# Mutating a nanobody against a DUF4279 domain-containing protein

The target is a DUF4279 domain-containing protein from Cystobacterineae: MTHFLNIDLELRGTTGVRELVQALEPSMLVLRVTDTEASLEHREQPQSVEEGLHWLVQVVENLPAEARRHWDACEARTMDVGIQADSQPLATLFPVSRDAMAALLRIGAELLFTVYAPITDRPTRFDGKGA

The starting nanobody, numbered sequentially along its chain, is: QVQLVESGGGLVQAGGSLRLSCAASGFTLSTANAYWYRQAPGKEREWVAAIAPEEDKTRYADSVKGRFTISRDNAKNTVYLQMNSLKPEDTAVYYCNVRFHDESGYKALYWGQGTQVTVSA

The two are predicted to dock like this:
């Protein structure tokens, strides 16, 4: 079935990325970090897109002032919603309320959806090319 | 060709233990995030545990905290799930999932085919 996976916080900036990641780490699992980019997810598993967005906004709004300045200085701040697609059901809904959209705007964050291709009945082994 | 192969499932009595393995080939796990999911009959696939490329960075579903341990051995290109104090409600097919950024910087993932775990009362 088509289902929500999680939300990745994707960051890109010129300075302060590593300092920002250190401040996020108590609430976040760090998936990747460089001097200019980071990917993180919340330490708790959200049950919905809406819940996950609110949790991430709250993490940012609770940052100490120095870390919040690093957040504000990022060139890109993206909430990347991961969805595993399937052939069923014919439609699946992932509501995002006006309150969640307003919360994203307060912290200057963008919303992105990454929809992964359906799981096949075939073995996952492929002969050289991605599909 | 990328392949994730889960193994280590089986039939076990409640209170018992199993260790699941997810061996990767055609792809290097050391920079990927790895996950275990499970799916019981008639239920949606649910997340169980996650491990970042750093081996001490882990997360667990509340239903398994303190009983399950996810780990990785990058030299063997393998992710593990140690399952202790098993309960009948842990009965499911367990799936390995890896997520990473591909060569172009886009997100990608792979799923394994799953391994059956059956916990008898």

All structures and binding outcomes here are computer predictions, not measurements.

Candidate 1. The mutations are A52T in CDR2 and A108E in CDR3, where the alanines only graze target V30 and Y116, respectively. This binder is predicted to be a stronger hit than the starting design, so both mutations are carried forward. T52 packs against target L29, while E108 finds no steady partner. Elsewhere, binder E44 meets target M1, and binder E55 comes near the like-charged target E25. Threonine plausibly fills space that alanine leaves open, although the two mutations are not tested apart.

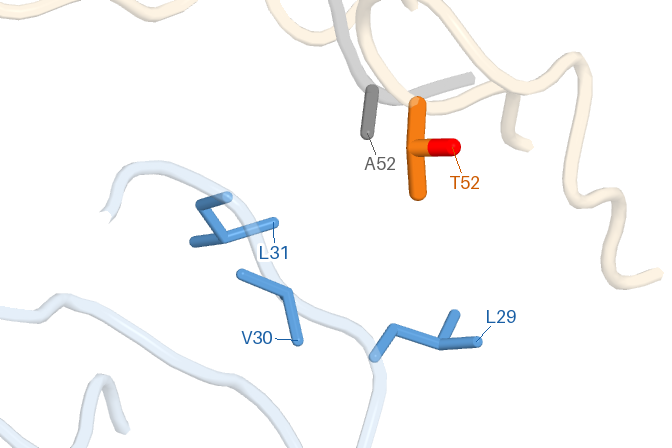
A52T near target L29, V30 and L31, with the old side chain in gray, the new one in orange and target residues in blue. In every panel, a dashed line is a polar contact in that particular model; the discussion ignores those that don't recur across predictions.

Candidate 2. H101D and L109R both alter CDR3. H101 lies against target R32 and hydrogen bonds to S39, and L109 rests on target Y116. The variant is predicted to be a far worse binder than the best design so far and is set aside. It docks differently: D101 forms a salt bridge with R32, while R109 pairs with target E41 and hydrogen bonds to the H42 backbone. The new charges find partners, but apparently at the expense of a better overall fit.

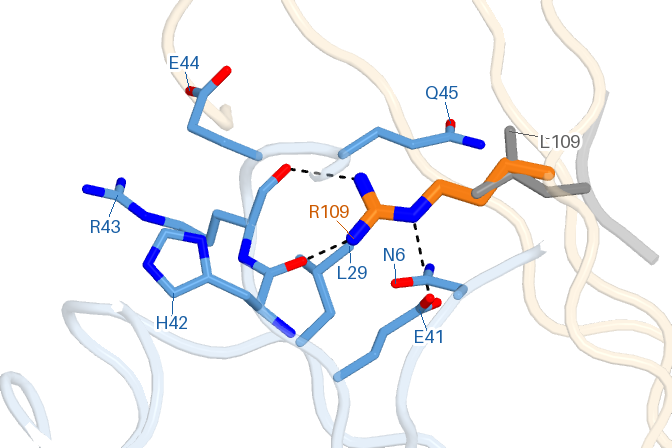
L109R with target N6, L29 and E41 to Q45, the old binder laid onto the new pose.

Candidate 3. R59K changes a CDR2 arginine that packs against target L29 and R43, forms a salt bridge with E41 and hydrogen bonds to the H42 backbone. The model predicts improved binding, and K59 joins the best design so far. Lysine keeps all of these interactions and adds a hydrogen bond to target Q45. Its compact charged tip may suit this junction of strand and loop better than arginine's broad one. The gain comes even though binder E44, R45 and H101 lose their contacts with target M1, H3 and S39, respectively.

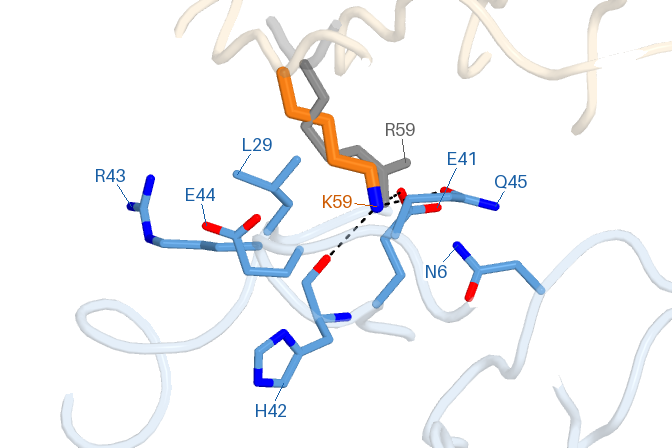
R59K beside target N6, L29 and E41 to Q45.

Candidate 4. T52F is combined with K107R in CDR3. T52 sits against target L29, and K107 forms salt bridges with an acidic cluster on the target's strands: D8, E10 and D80. The result is a much weaker predicted hit than the best design so far, and neither mutation is kept. F52 touches target L29, L31 and E41, and R107 retains the salt bridges. These contacts do not explain the drop, though either larger side chain could be hard to accommodate.

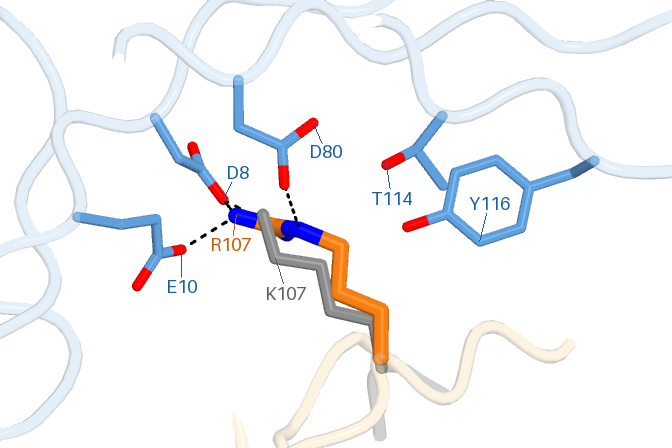
K107R among target D8, E10, D80, T114 and Y116.

Candidate 5. T52G removes the side chain that leans on target L29. In the prediction, this variant is a worse binder than the best design so far, so threonine stays. G52 hardly reaches L29, the pose shifts, and binder H101 loses a hydrogen bond to target R32. A new salt bridge between binder K57 and target E25 does not make up the difference. Position 52 seems to need some bulk to seat CDR2, and glycine may also loosen its backbone.

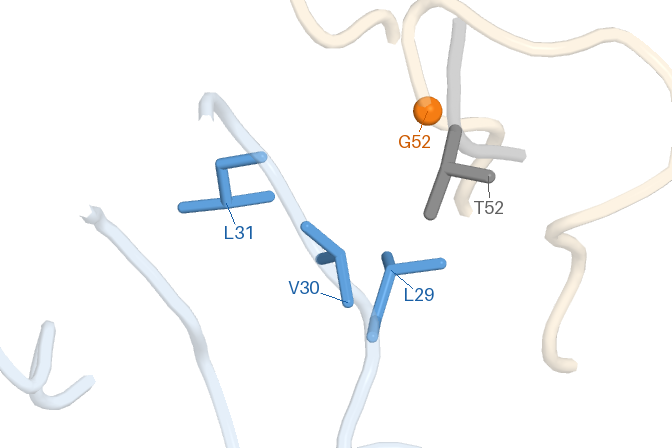
T52G next to target L29, V30 and L31.

Candidate 6. K107I and Y110Q replace the CDR3 lysine at the acidic cluster and a tyrosine that just brushes target R122. The model indicates severely impaired binding, and the pair is dropped. No reliable pose emerges, so the new contacts cannot be described. Isoleucine cannot balance the charges of D8, E10 and D80, which is a likely cause, but Y110Q may contribute.

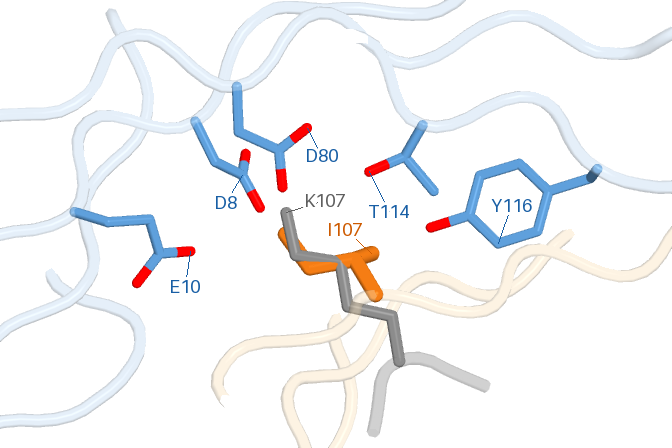
K107I with target D8, E10, D80, T114 and Y116.

Candidate 7. K59N is paired with L109R. K59 engages target L29, E41, H42, R43 and Q45, while L109 packs against target Y116 and uses its backbone to hydrogen bond to R122. This binder is computed to be a far weaker hit than the best design so far and is discarded. In a shifted pose, N59 holds only R43, through packing and a hydrogen bond to its backbone. R109 lies against target L5 and Y116 without the R122 bond, and binder R99 now pairs with target D8 and E41. Asparagine probably lacks the reach and charge of lysine, though both mutations may matter.

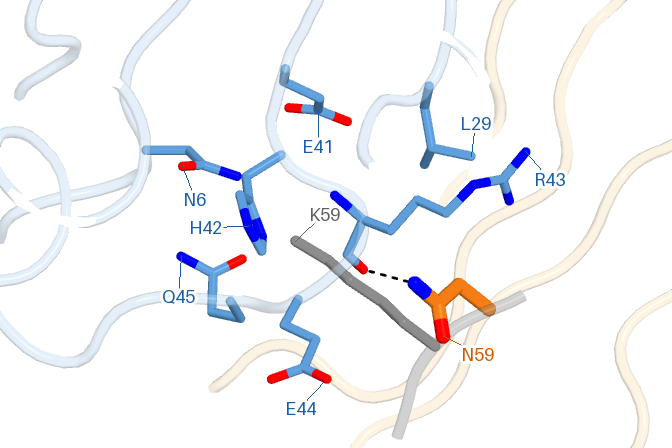
K59N beside target N6, L29 and E41 to Q45.

Candidate 8. T52Y puts an aromatic ring in place of the threonine touching target L29. The variant is expected to be a much worse binder than the best design so far, which keeps T52. Y52 packs against target L29 and L31 and hydrogen bonds to E41, but the pose shifts and binder E54 approaches the like-charged target E25. The ring probably needs more room than the site offers. Together with T52G, this suggests a narrow size preference that extra contacts cannot override.

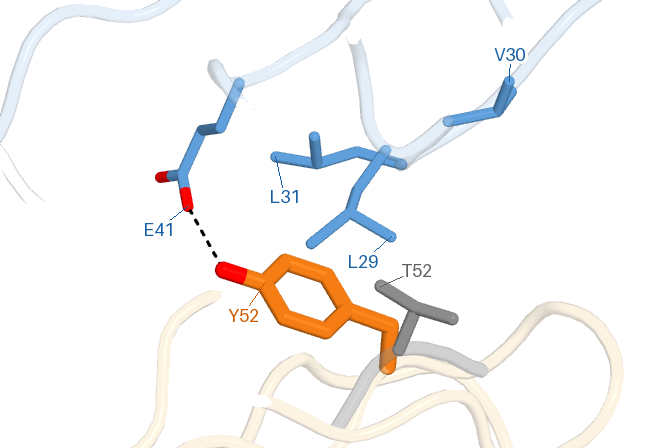
T52Y with target L29, V30, L31 and E41.

Candidate 9. T52S trims the residue on target L29, and K107P replaces the lysine paired with D8, E10 and D80. Modelled binding is greatly impaired, and neither mutation goes forward. S52 still packs against L29, whereas P107 merely skims target T114 and Y116. The lost salt bridges are the more obvious suspect, and proline may also constrain CDR3, but the serine's share is unknown.

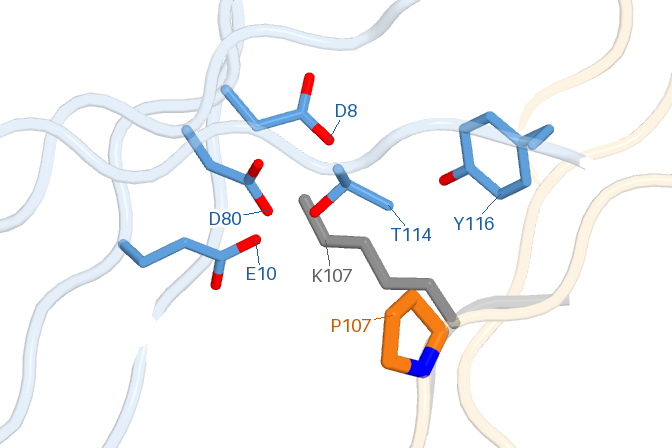
K107P among target D8, E10, D80, T114 and Y116.

Candidate 10. N33S in CDR1 comes with T52I, K107I and E108Y. N33 rests on target L31, T52 on L29 and K107 at the acidic cluster, while E108 has no lasting contact. The prediction is a far weaker hit than the best design so far, so the set is rejected. S33 nearly loses L31, I52 touches L29 and L31, I107 packs against Y116, and Y108 remains unengaged. The pose shifts, and binder K59 and H101 lose their packing on target R43 and hydrogen bond to R32, respectively. Hydrophobic packing seems a poor substitute for charge at 107, although no mutation is isolated here.

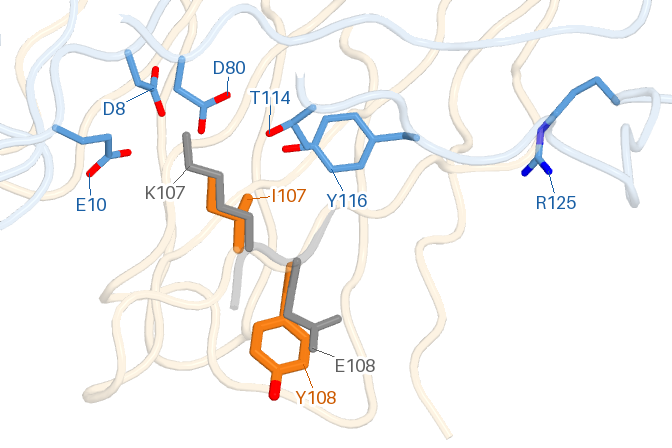
K107I and E108Y with target D8, E10, D80, T114, Y116 and R125.

Candidate 11. K57F in CDR2 and R99L in CDR3 exchange positive residues for hydrophobic ones. K57 is only just in touch with target L29, and R99 packs against target L5. The variant is modelled as a far worse binder than the best design so far and is not kept. F57 packs against L29 and R43, but L99 leaves L5 and only grazes target D8 and Y116. As the pose shifts, binder H101 trades its hydrogen bond to target R32 for one to S39. The new ring may displace CDR2, or the loss of R99 may remove useful charge near the acidic cluster.

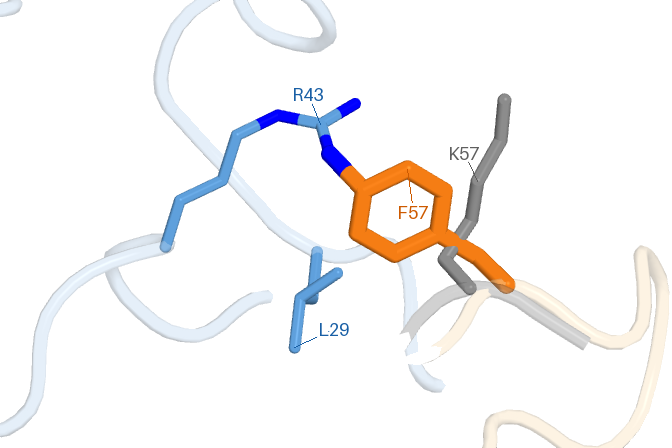
K57F next to target L29 and R43.

Candidate 12. Y35N, P53V, K107Y and L109N span all three CDRs. Y35 hydrogen bonds to target E41, P53 lightly touches L31, K107 pairs with the acidic cluster, and L109 contacts Y116 and R122. The model predicts heavily impaired binding, and the best design so far stands. The complex cannot be placed with confidence. Disturbing several anchors at once is a plausible reason, but their effects cannot be separated.

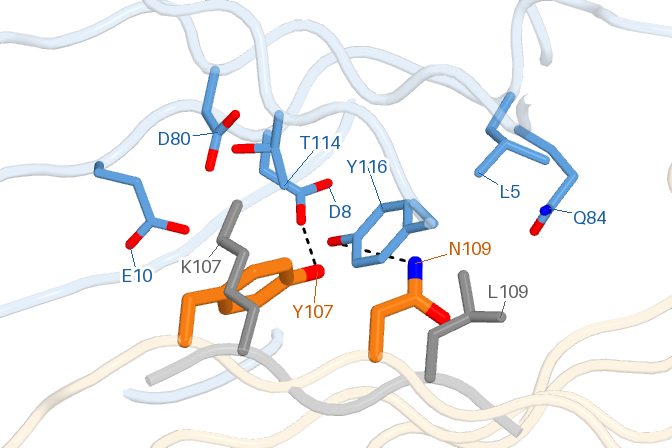
K107Y and L109N with target L5, D8, E10, D80, Q84, T114 and Y116.

Candidate 13. L109G strips away the CDR3 side chain that covers target Y116, at a residue whose backbone also bonds to R122. This binder is a weaker predicted hit than the best design so far, so leucine is retained. G109 scarcely touches Y116 and loses the backbone hydrogen bond. Binder R99 picks up packing on Y116, and K107 on target T114, without making good the loss. Leucine probably supplies both a nonpolar face for the aromatic ring and a steadier backbone.

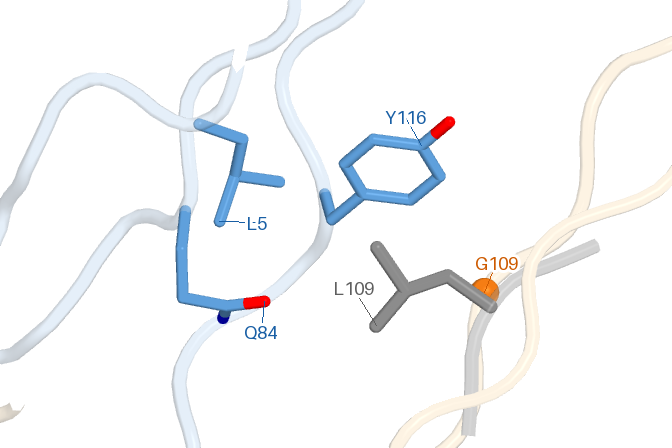
L109G near target L5, Q84 and Y116.

Candidate 14. E54Y and K57G in CDR2 are joined by F100G and H101R in CDR3. E54 packs against target V30, K57 grazes L29, F100 has no steady contact, and H101 lies on R32 and hydrogen bonds to it and to E10. The variant is predicted to be a better binder than the best design so far, and all four mutations are carried forward. In a shifted pose, Y54 lies along the target strand from V30 to V33 and hydrogen bonds to the V33 backbone. R101 forms a salt bridge with E10 and a hydrogen bond to S39, while still packing against the like-charged R32. The glycines make little or no contact, and binder N33 gains a hydrogen bond to the target L31 backbone. Broader coverage of this largely hydrophobic strand and the new charge pair could both help, but the credit cannot be divided.

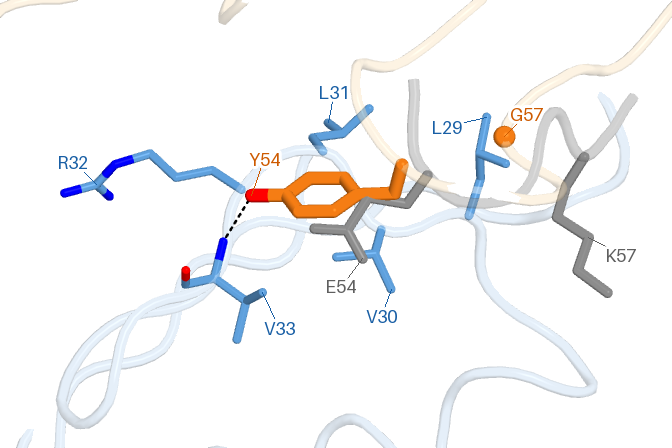
E54Y and K57G along target L29, V30, L31, R32 and V33.

Candidate 15. K59Q puts a neutral amide in place of the lysine contacting target L29, E41, H42, R43 and Q45. Computed binding is impaired relative to the best design so far, and K59 stays. Q59 keeps only the packing on R43, and the pose shifts, with binder R99 taking up a salt bridge to E41. Since glutamine is fairly long and polar, the loss suggests that the positive charge itself matters at 59.

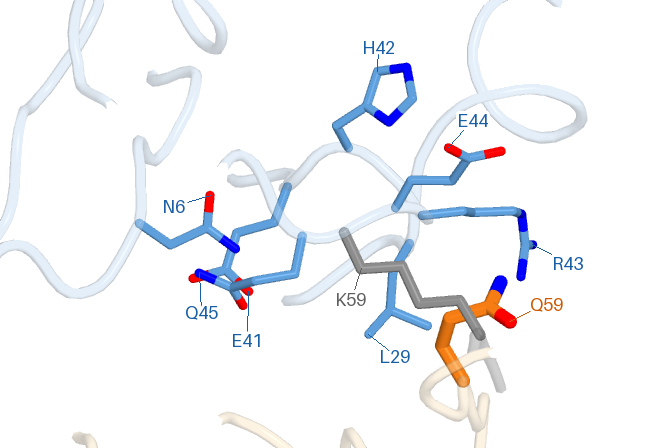
K59Q beside target N6, L29 and E41 to Q45.

The best design overall is candidate 14, which carries A52T, E54Y, K57G, R59K, F100G, H101R and A108E. It has a confidently modelled interface and is predicted to bind far better than the starting nanobody.

Its sequence is: QVQLVESGGGLVQAGGSLRLSCAASGFTLSTANAYWYRQAPGKEREWVAAITPYEDGTKYADSVKGRFTISRDNAKNTVYLQMNSLKPEDTAVYYCNVRGRDESGYKELYWGQGTQVTVSA

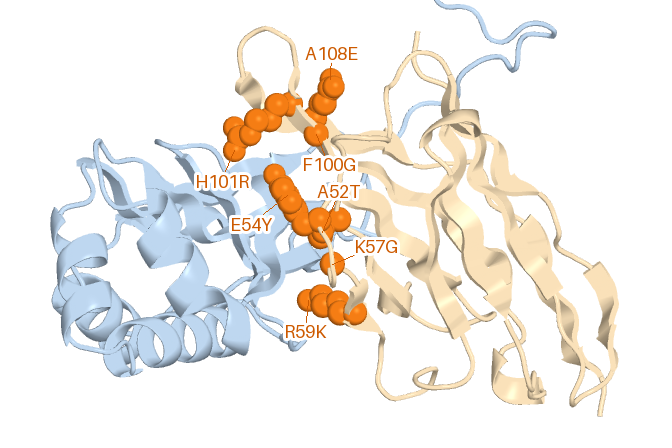
The whole final complex, with the target in pale blue, the binder in pale orange and side chains that differ from the start as orange spheres.

Against this target, the predictions favor positive side chains placed at its acidic residues. Lysine at binder position 59 pairs with target E41 and reaches the adjoining loop, doing better than arginine or glutamine. K107 meets target D8, E10 and D80, and R101 adds a salt bridge to E10. Every candidate that replaces K107 fares much worse, although each also carries other mutations.

The predictions also favor packing of the appropriate size. On the target strand from L29 to V33, that means a modest threonine at binder position 52, with N33 against L31 and an aromatic Y54 along the strand, the last tested only in combination. Leucine at 109 covers target Y116. Binder Y35 hydrogen bonds to target E41, while framework W47 rests on target Q45 and W111 contacts Q84 and I119.

The changes to avoid, by these predictions, are glycine or a large ring at 52, a neutral residue at 59, glycine at 109 and probably loss of the lysine at 107. Added contacts alone are a poor guide, since several candidates gain them and still fall in predicted binding.